Reading a nanobody interface with ubiquitin-related modifier 1

The target is ubiquitin-related modifier 1, a small eukaryotic protein with a ubiquitin-like fold.

Target sequence: MTELNITLQFSGGMELLFDKQIEIKTSIPSEINGVKTTMKELIEFVKDKHLKERPELFVDGDTVRPGILVLINDADWELEGELEYEVAEGDKIVFISTLHGG

Starting nanobody sequence: EVQLVESGGGLVQPGGSLRLSCAASGFTFSTSILSWVRQAPGKGLEWIGTILSSGRTHYNPSLKSLVTISRDNSKNTLYLQMNSLRAEDTATYYCAAFVQYYDGGGYYYERYWGQGTTVTVSS

In silico complex, binder last:
């Protein structure tokens, strides 16, 4: 099993849901149950592994809550395939919101 | 130093239109991510929308039909066009910028706020 080293970043108040961490450097398997890891699996991983409170403020179903901007290597994830984007080694994933407490 | 200054607020009649401006300085405007947020009296902050450096926009679904966000990189200015204004649109309107900075270990986004401009929608 190969692991991918990735960087997660949070801004605009998102960091408050993650114990005020603006950055988490972590790893995730390149495959889960024989399927390549995509942003769908990454969001679930972030929710399950790092989110400290109130998951309804981060996720809506199997994607992010409306109003959360997702950047993959500084590009809007909508240009990269959103939930279907295959996570790659060294990826930087940024979650930005205008939540309270900023 | 980063500065964001909103202007264009004031008193407007219901059904009217208003364009707010946010003049920016002290950072590279053309590569920044910019947002509008508002706070009605006695209420929390409400996100209006965000515009990326590419010009792509994301809007609060409840406000999408009433507002348009644009940017003019030649003037370092962010705009909010509001139409069909109602009493509930009375609020202080803030711009925000997400500015990328380098801290030796990587690039990060830091949020800066303007001071706000007040819009009152009243007969």
């Amino acid at each position: 099993m190969t692991e991918l080293n990735i960087t997660l970043q949070f801004s605009g108040g998102m960091e408050l849901l993650f114990d005020k961490q603006i950055e988490i450097k972590t790893s995730i398997p390149s495959e889960i149950n024989g399927v390549k890891t995509t942003m769908k699996e990454l969001i679930e991983f972030v929710k399950d592994k790092h989110l400290k409170e109130r998951p309804e403020l981060f996720v809506d179903g199997d994607t992010v809550r409306p109003g959360i901007l997702v950047l993959i290597n500084d590009a809007d994830w909508e240009l990269e395939g959103e939930l279907e984007y295959e996570v790659a080694e060294g990826d930087k994933i940024v979650f930005i919101s205008t939540l309270h407490g900023g | 130093e980063v500065q964001l200054v909103e202007s264009g607020g004031g008193l407007v009649q219901p059904g009217g239109s208003l364009r707010l401006s946010c003049a920016a300085s002290g950072f590279t405007f053309s590569t920044s991510i910019l947002s509008w947020v508002r706070q009605a009296p006695g209420k929390g902050l409400e996100w209006i929308g965000t515009i990326l450096s590419s010009g792509r926009t994301h809007y609060n679904p409840s406000l999408k039909s009433l507002v348009t966000i644009s940017r003019d990189n030649s003037k370092n200015t962010l705009y909010l066009q509001m139409n069909s204004l109602r009493a509930e649109d009375t609020a202080t309107y803030y711009c925000a910028a997400f500015v990328q900075y380098y801290d030796g270990g990587g690039y990060y986004y830091e949020r800066y706020w303007g001071q706000g401009t007040t819009v009152t929608v009243s007969s």

The target site includes a hydrophobic patch of strand residues, Leu69, Leu71, Val94 and Ile96. Around it lie the acidic Asp74, Asp76 and Glu78, a stretch from Gln9 to Gly12, and the tail from Ser97 to Gly102. Numbering runs sequentially along each chain and follows no antibody scheme. All structures and changes in binding described here are predictions, and none has been measured.

The starting binder uses all three of its variable loops, or CDRs. Ile33 in CDR1 and Leu52 in CDR2 rest on target Leu69, while Arg56 and His58 in CDR2 meet target Asp76 and Glu78. CDR3 spreads across the strands, and framework residues touch the target's tail. This design is the first running best, and each variant is made from, and compared with, the running best of the moment.

Q: What happens with Ser32Ala/Arg56Thr, in the binder's CDR1 and CDR2?

A: Computed binding goes down sharply, and both swaps are dropped. The variant has no reliably modelled complex. Ser32 has no lasting target contact to lose, but Arg56 forms salt bridges with target Asp76 and Glu78 and lies against Leu79. A short, neutral threonine cannot supply that charge pairing, although the two swaps are not separated here.

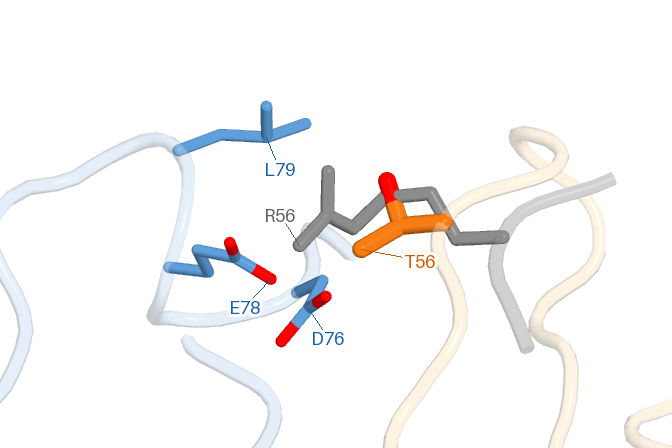
Binder swap Arg56Thr is shown with the old side chain in gray, the new one in orange, and target Asp76, Glu78 and Leu79 in blue. Only one of the repeated predictions is pictured each time, with dashes for its possible hydrogen bonds; the description keeps to bonds found in a majority of the models.

Q: How does Thr50Ser/Arg56Leu/Tyr109Arg, spanning CDR2 and CDR3, fare?

A: It scores far below the running best, and its placement is uncertain. Thr50 only grazes target Leu69, whereas Tyr109 covers target Leu71, Val94 and Ile96 and hydrogen bonds to Asp74. Arginine plausibly suits that hydrophobic patch poorly, and leucine at 56 again removes a charge facing the target's acids.

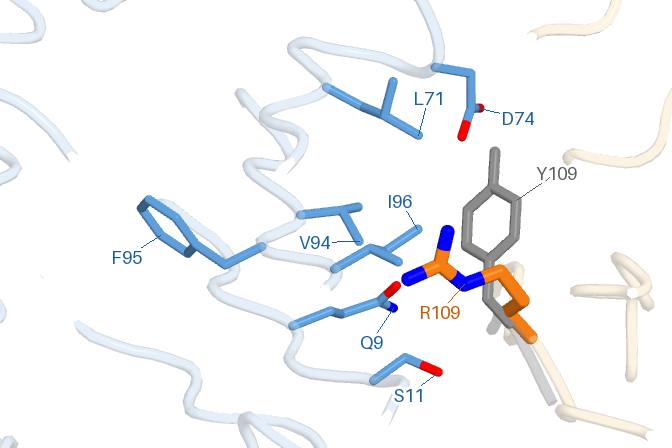
Tyr109Arg is overlaid on the earlier design's pose, near target Leu71, Asp74, Val94 and Ile96.

Q: What about Ile33Val/Tyr107Trp, in CDR1 and CDR3?

A: The calculation strongly disfavors the pair and yields no trustworthy arrangement. Valine shortens the side chain that meets target Leu69. Tryptophan adds bulk at a position whose backbone hydrogen bonds to target Gln9. Either could disturb the fit, even though each stays within its chemical family.

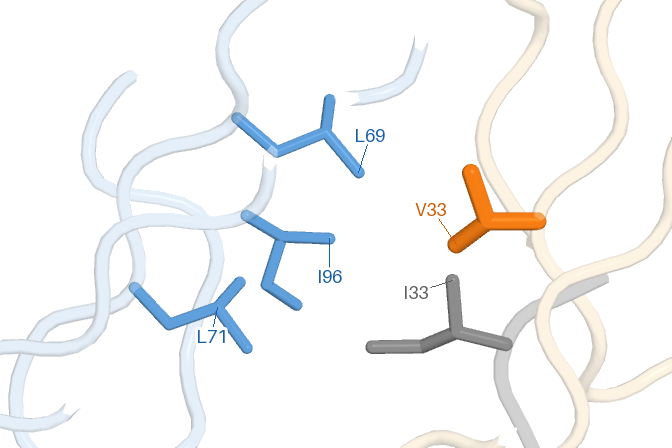
Ile33Val appears beside target Leu69, Leu71 and Ile96.

Q: What follows from Arg56Thr/Gln100Lys/Arg111Asp, in CDR2 and CDR3?

A: Computed binding goes up by a large margin, and all three swaps enter the running best. Thr56 gives up the salt bridges to target Asp76 and Glu78, while Lys100 turns a hydrogen bond with target Asp74 into a salt bridge. Asp111 stays against target Gly12, but loses arginine's hydrogen bond to that backbone and sits near the like charge of target Glu15. Elsewhere, binder Trp47 gains contact with target Pro66, and binder Tyr107 with target Asp74 and Lys92. This variant alone cannot tell us which swap helps.

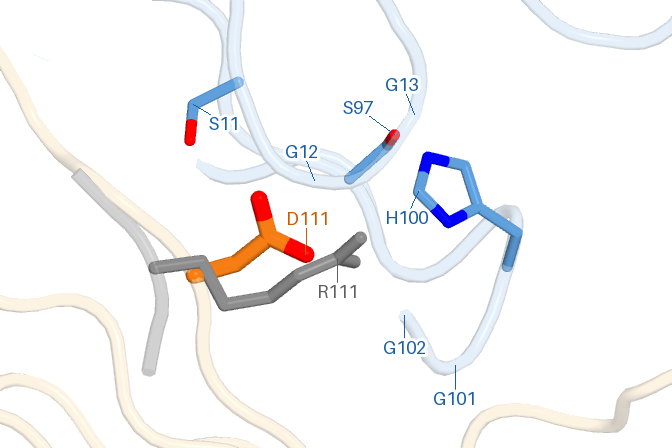
Arg111Asp is drawn with target Ser11, Gly12 and the tail from His100 to Gly102.

Q: Where does Lys100His/Glu110Leu, within CDR3, land?

A: It scores about level with the running best and is not adopted. His100 merely brushes target Asp74 and Lys92, and binder Tyr107 loses its contacts with both. Position 110 skims target Ser11 before and after. The Lys100 salt bridge therefore seems dispensable, unless the leucine somehow offsets its loss.

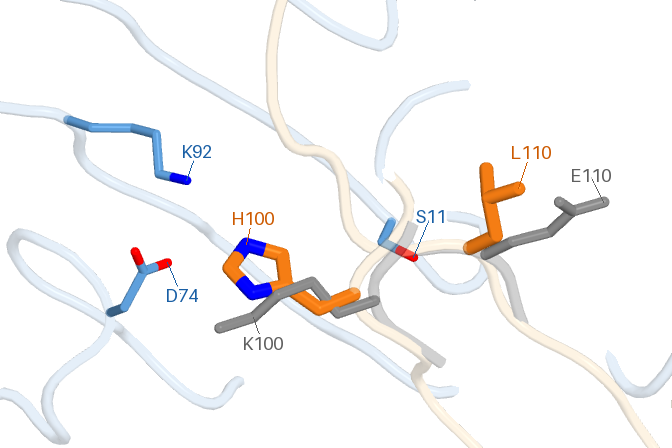
Lys100His and Glu110Leu are shown with target Ser11, Asp74 and Lys92.

Q: What does Tyr107Pro/Tyr108Thr/Asp111Arg, also in CDR3, do?

A: It is heavily disfavored by the calculation, with no dependable bound structure. Tyr107 makes backbone hydrogen bonds to target Gln9 and Lys92, and proline, which lacks an amide hydrogen, may disrupt that pairing. Tyr108 lies across target Gln9, Ile22 and Glu23, a span threonine is probably too short to cover. The effect of restoring Arg111 is entangled with both.

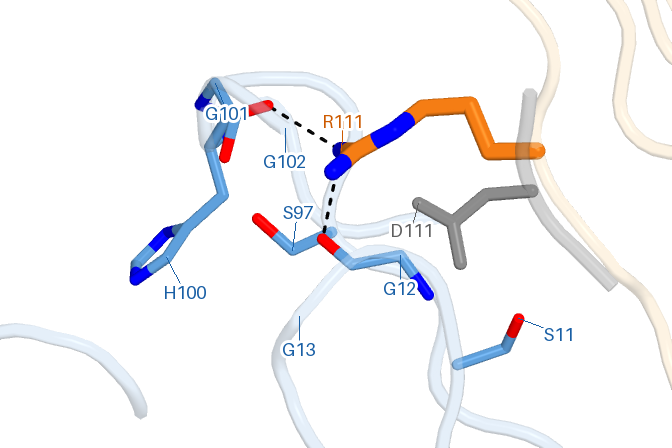
Asp111Arg appears with target Ser11, Gly12, Ser97 and His100.

Q: And the CDR3 combination Asp103Glu/Glu110Met/Asp111Gly?

A: Computed binding goes down steeply. Position 103 makes no stable contact either way, Met110 loses a faint touch on target Ser11, and Gly111 leaves target Gly12. Binder Ile33, Val37 and Trp47 also lose contact with target Leu69, Thr98 and Pro66, respectively, as binder Thr50 and His58 settle on Leu69. A flexible glycine may let the interface shift, but it is not tested alone.

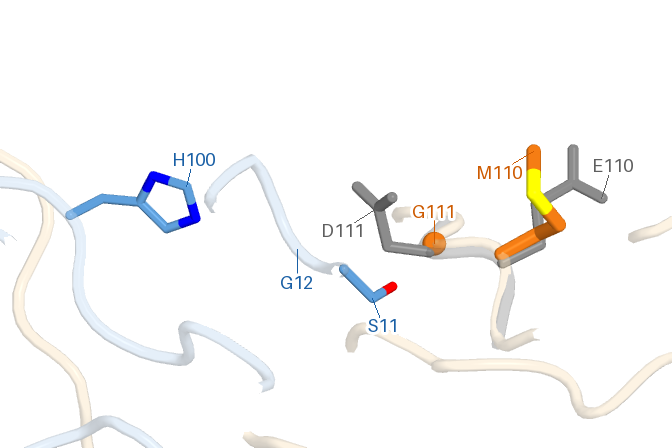
Asp111Gly and Glu110Met are drawn with target Ser11, Gly12 and His100.

Q: How does Phe98Gln/Tyr108His, in CDR3, compare?

A: It scores far below the running best. Gln98 still meets target Ile96, but offers a polar amide in place of a hydrophobic ring. His108 keeps only target Ile22, losing Gln9 and the hydrogen bond to Glu23. Binder Tyr109 loses its bond to target Asp74, and framework Trp113 its contact with target Gly101. New hydrogen bonds from Asp111 to target Ser11 and Gly12 apparently cannot compensate.

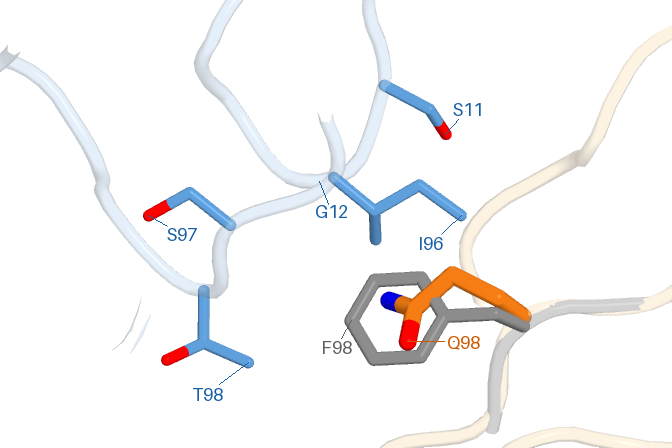
Phe98Gln is shown beside target Ile96, Ser97 and Thr98.

Q: What is the effect of Ile33Leu/Tyr109Lys, in CDR1 and CDR3?

A: The calculation strongly disfavors it and cannot place the binder with confidence. Leucine changes the branching next to target Leu69, and lysine replaces the ring over target Leu71, Val94 and Ile96. As with arginine earlier, a flexible, charged chain is probably a poor cover for this patch.

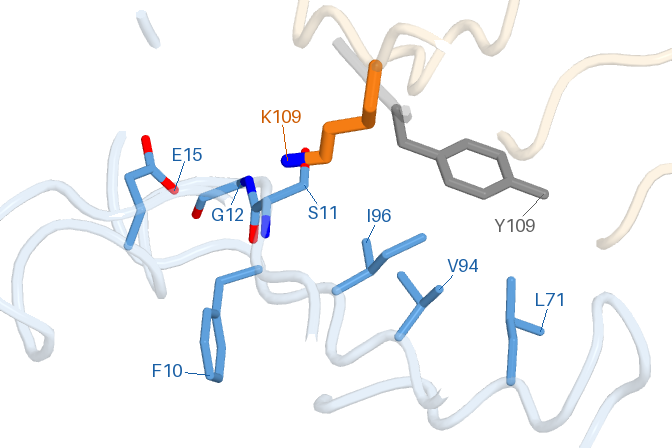
Tyr109Lys is laid onto the earlier design's pose, with target Leu71, Val94 and Ile96.

Q: What comes of Phe98Arg/Glu110Met/Asp111Arg, all in CDR3?

A: Computed binding goes down greatly, and no clear docking emerges. Phe98 rests on target Ile96, where burying a charge would be expected to cost a good deal. The variant also removes acids near target Ser11 and Gly12, making the loop much more positive, so several causes are possible.

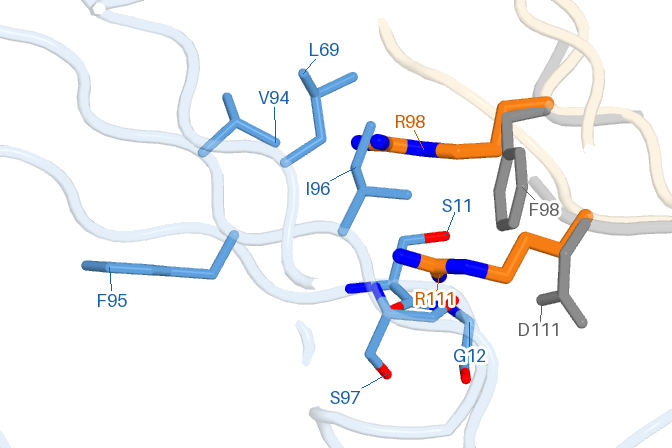
Phe98Arg and Asp111Arg are superimposed on the earlier design's pose, near target Gly12, Leu69 and Ile96.

Q: How does the calculation treat Thr56Tyr/Tyr107Glu/Tyr108Thr, in CDR2 and CDR3?

A: It disfavors the variant by a wide margin. Tyr56 gains packing and a hydrogen bond with target Glu78. Glu107 keeps the backbone bond to target Gln9, but loses Lys92 and brings a negative charge close to Asp74. Thr108 hardly reaches target Gln9 and abandons Ile22 and Glu23. Repulsion and lost aromatic coverage likely outweigh any gain at 56.

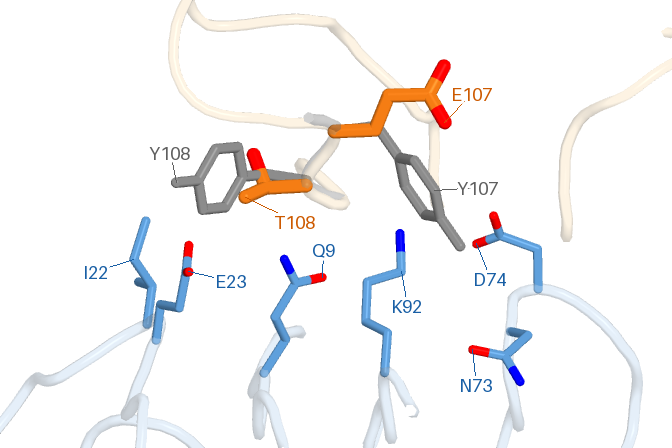
Tyr107Glu and Tyr108Thr appear with target Gln9, Ile22, Glu23, Asp74 and Lys92.

Q: What happens with the CDR3 swaps Phe98Arg/Tyr107Thr/Asp111Tyr?

A: The variant scores far below the running best, and its geometry is too uncertain to read. Judging from the old contacts, it puts a charge by target Ile96, removes the ring against target Asp74 and Lys92, and adds bulk beside target Gly12. Any of these might contribute.

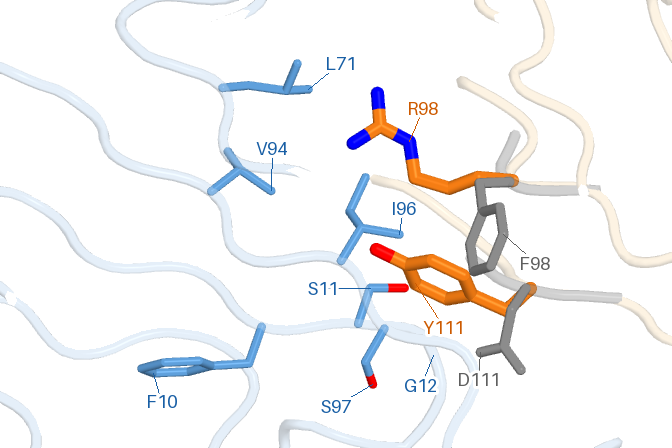
Phe98Arg and Asp111Tyr are overlaid on the earlier design's pose, beside target Ser11, Gly12 and Ile96.

Q: What about His58Lys/Phe98Arg, in CDR2 and CDR3?

A: Computed binding again goes down sharply, without a credible complex. His58 hydrogen bonds to target Asp76, and lysine may not reproduce that geometry despite its complementary charge. Arg98 recurs in strongly disfavored variants, which makes it a suspect, though it always comes with other swaps.

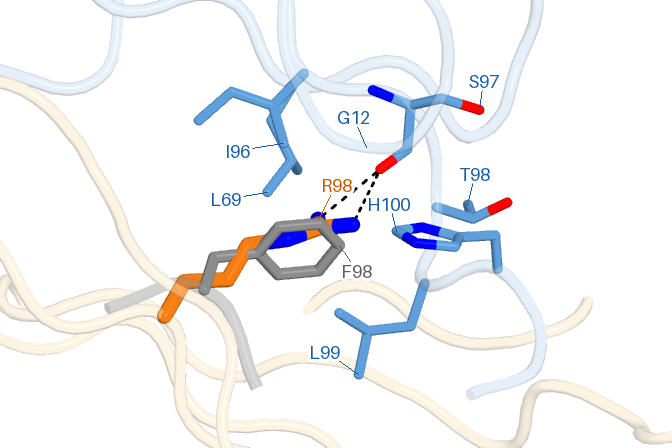
Phe98Arg is drawn with target Leu69, Ile96 and Thr98.

Q: Where does Ile33Leu/Phe98Met, in CDR1 and CDR3, land?

A: It scores far below the running best, with no settled position on the target. Both side chains remain hydrophobic, but their shapes change opposite target Leu69 and Ile96. This suggests that at least one of these positions needs a particular shape as well as a nonpolar surface.

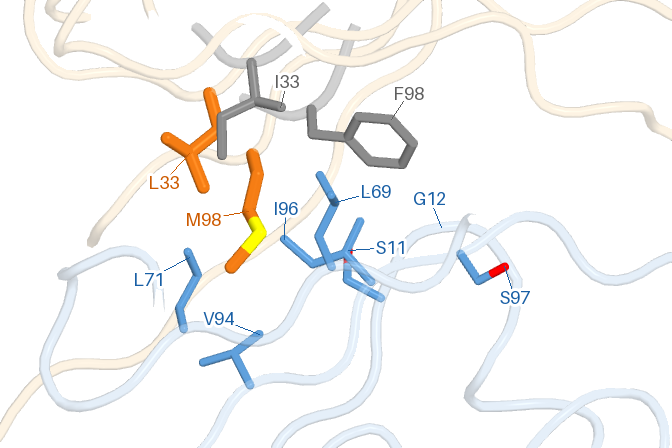
Phe98Met and Ile33Leu are shown near target Leu69, Leu71 and Ile96.

Q: What does Thr56Arg/Lys100Gln, in CDR2 and CDR3, do?

A: It is favored by the calculation and becomes the running best. Arg56 recovers its salt bridges to target Asp76 and Glu78 and its contact with Leu79, while binder His58 again leans on Glu78. Gln100 returns to a hydrogen bond with target Asp74, and binder Tyr107 loses its packing on target Asp74 and Lys92. Since giving up Lys100 earlier made little apparent difference, arginine may be the larger contributor, but the swaps are not isolated.

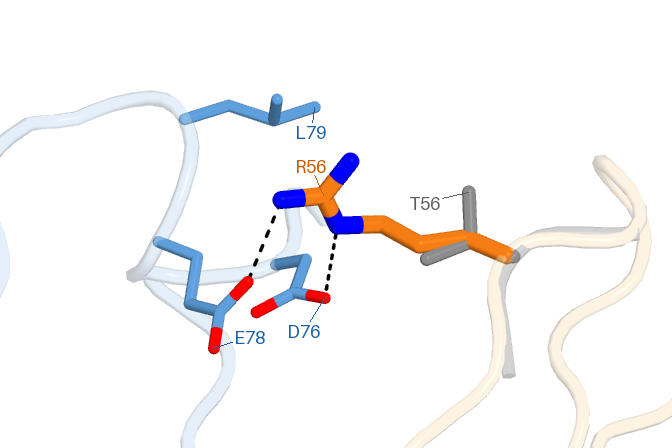
Thr56Arg appears beside target Asp76, Glu78 and Leu79.

Q: How does Ile33Leu/Phe98Thr/Glu110Arg, in CDR1 and CDR3, fare?

A: Computed binding goes down a long way, so the running best stands. Leu33 only grazes target Leu69 and Ile96. The binder's new Thr98 retains target Ile96 but loses target Thr98, and position 110 still just skims target Ser11. Binder Ser35 picks up target Thr98, and binder Thr50 and His58 reach target Leu69, seemingly without making up for the looser central packing.

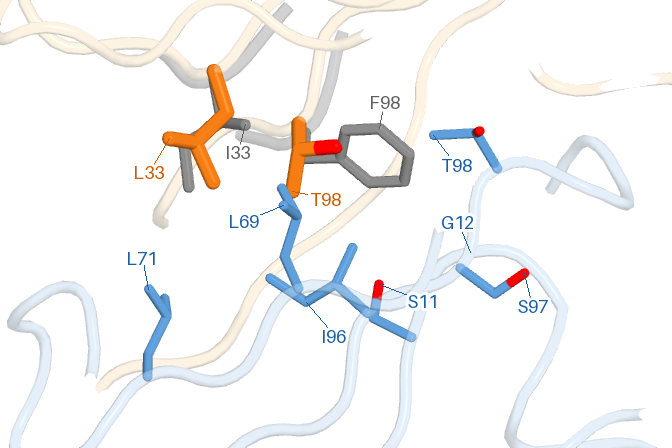
Phe98Thr and Ile33Leu are drawn with target Leu69, Ile96 and Thr98.

The best design overall is the Thr56Arg/Lys100Gln variant, which scores far above the start.

Final sequence: EVQLVESGGGLVQPGGSLRLSCAASGFTFSTSILSWVRQAPGKGLEWIGTILSSGRTHYNPSLKSLVTISRDNSKNTLYLQMNSLRAEDTATYYCAAFVQYYDGGGYYYEDYWGQGTTVTVSS

With positions 56 and 100 restored, it differs from the start only by Arg111Asp, so the overall predicted gain belongs to that swap. Its own contacts do not explain why, since aspartate loses a hydrogen bond and sits near target Glu15. The effect may be indirect: in the confidently modelled final complex, binder Trp113 lies along the target's tail and hydrogen bonds to the backbone of His100.

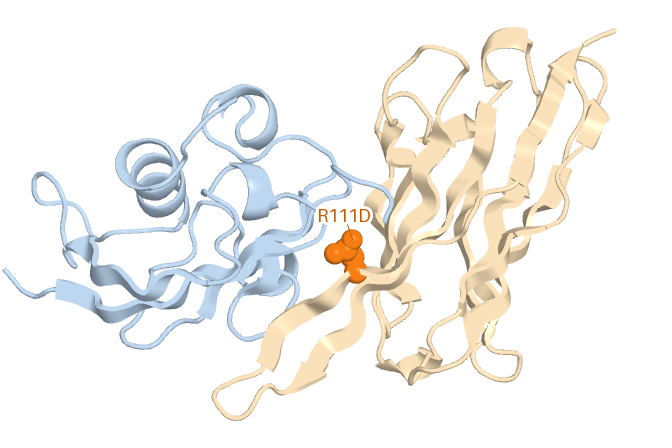
The whole final complex is shown with the target in pale blue, the binder in pale orange and binder Asp111 as orange spheres.

For this target, the predictions favor closely fitted hydrophobic side chains over the strands: binder Ile33 and Leu52 on target Leu69, Phe98 on target Ile96, and Tyr109 across target Leu71, Val94 and Ile96. Alongside them, they favor Tyr107, with backbone bonds to target Gln9 and Lys92, and Tyr108, whose long ring reaches target Ile22 and Glu23. The target's acidic side is best met by a positive Arg56 and hydrogen bonding from His58 and Gln100. At binder position 111, aspartate is preferred to arginine, with framework Val37 and Trp113 holding the target's tail.

The calculations argue against charged replacements at binder positions 98 and 109, smaller side chains at 98, 107 and 108, an acid facing target Asp74, and even modest reshaping of Ile33. These cautions all come from combined swaps, so each is less certain than the predicted preference for Asp111.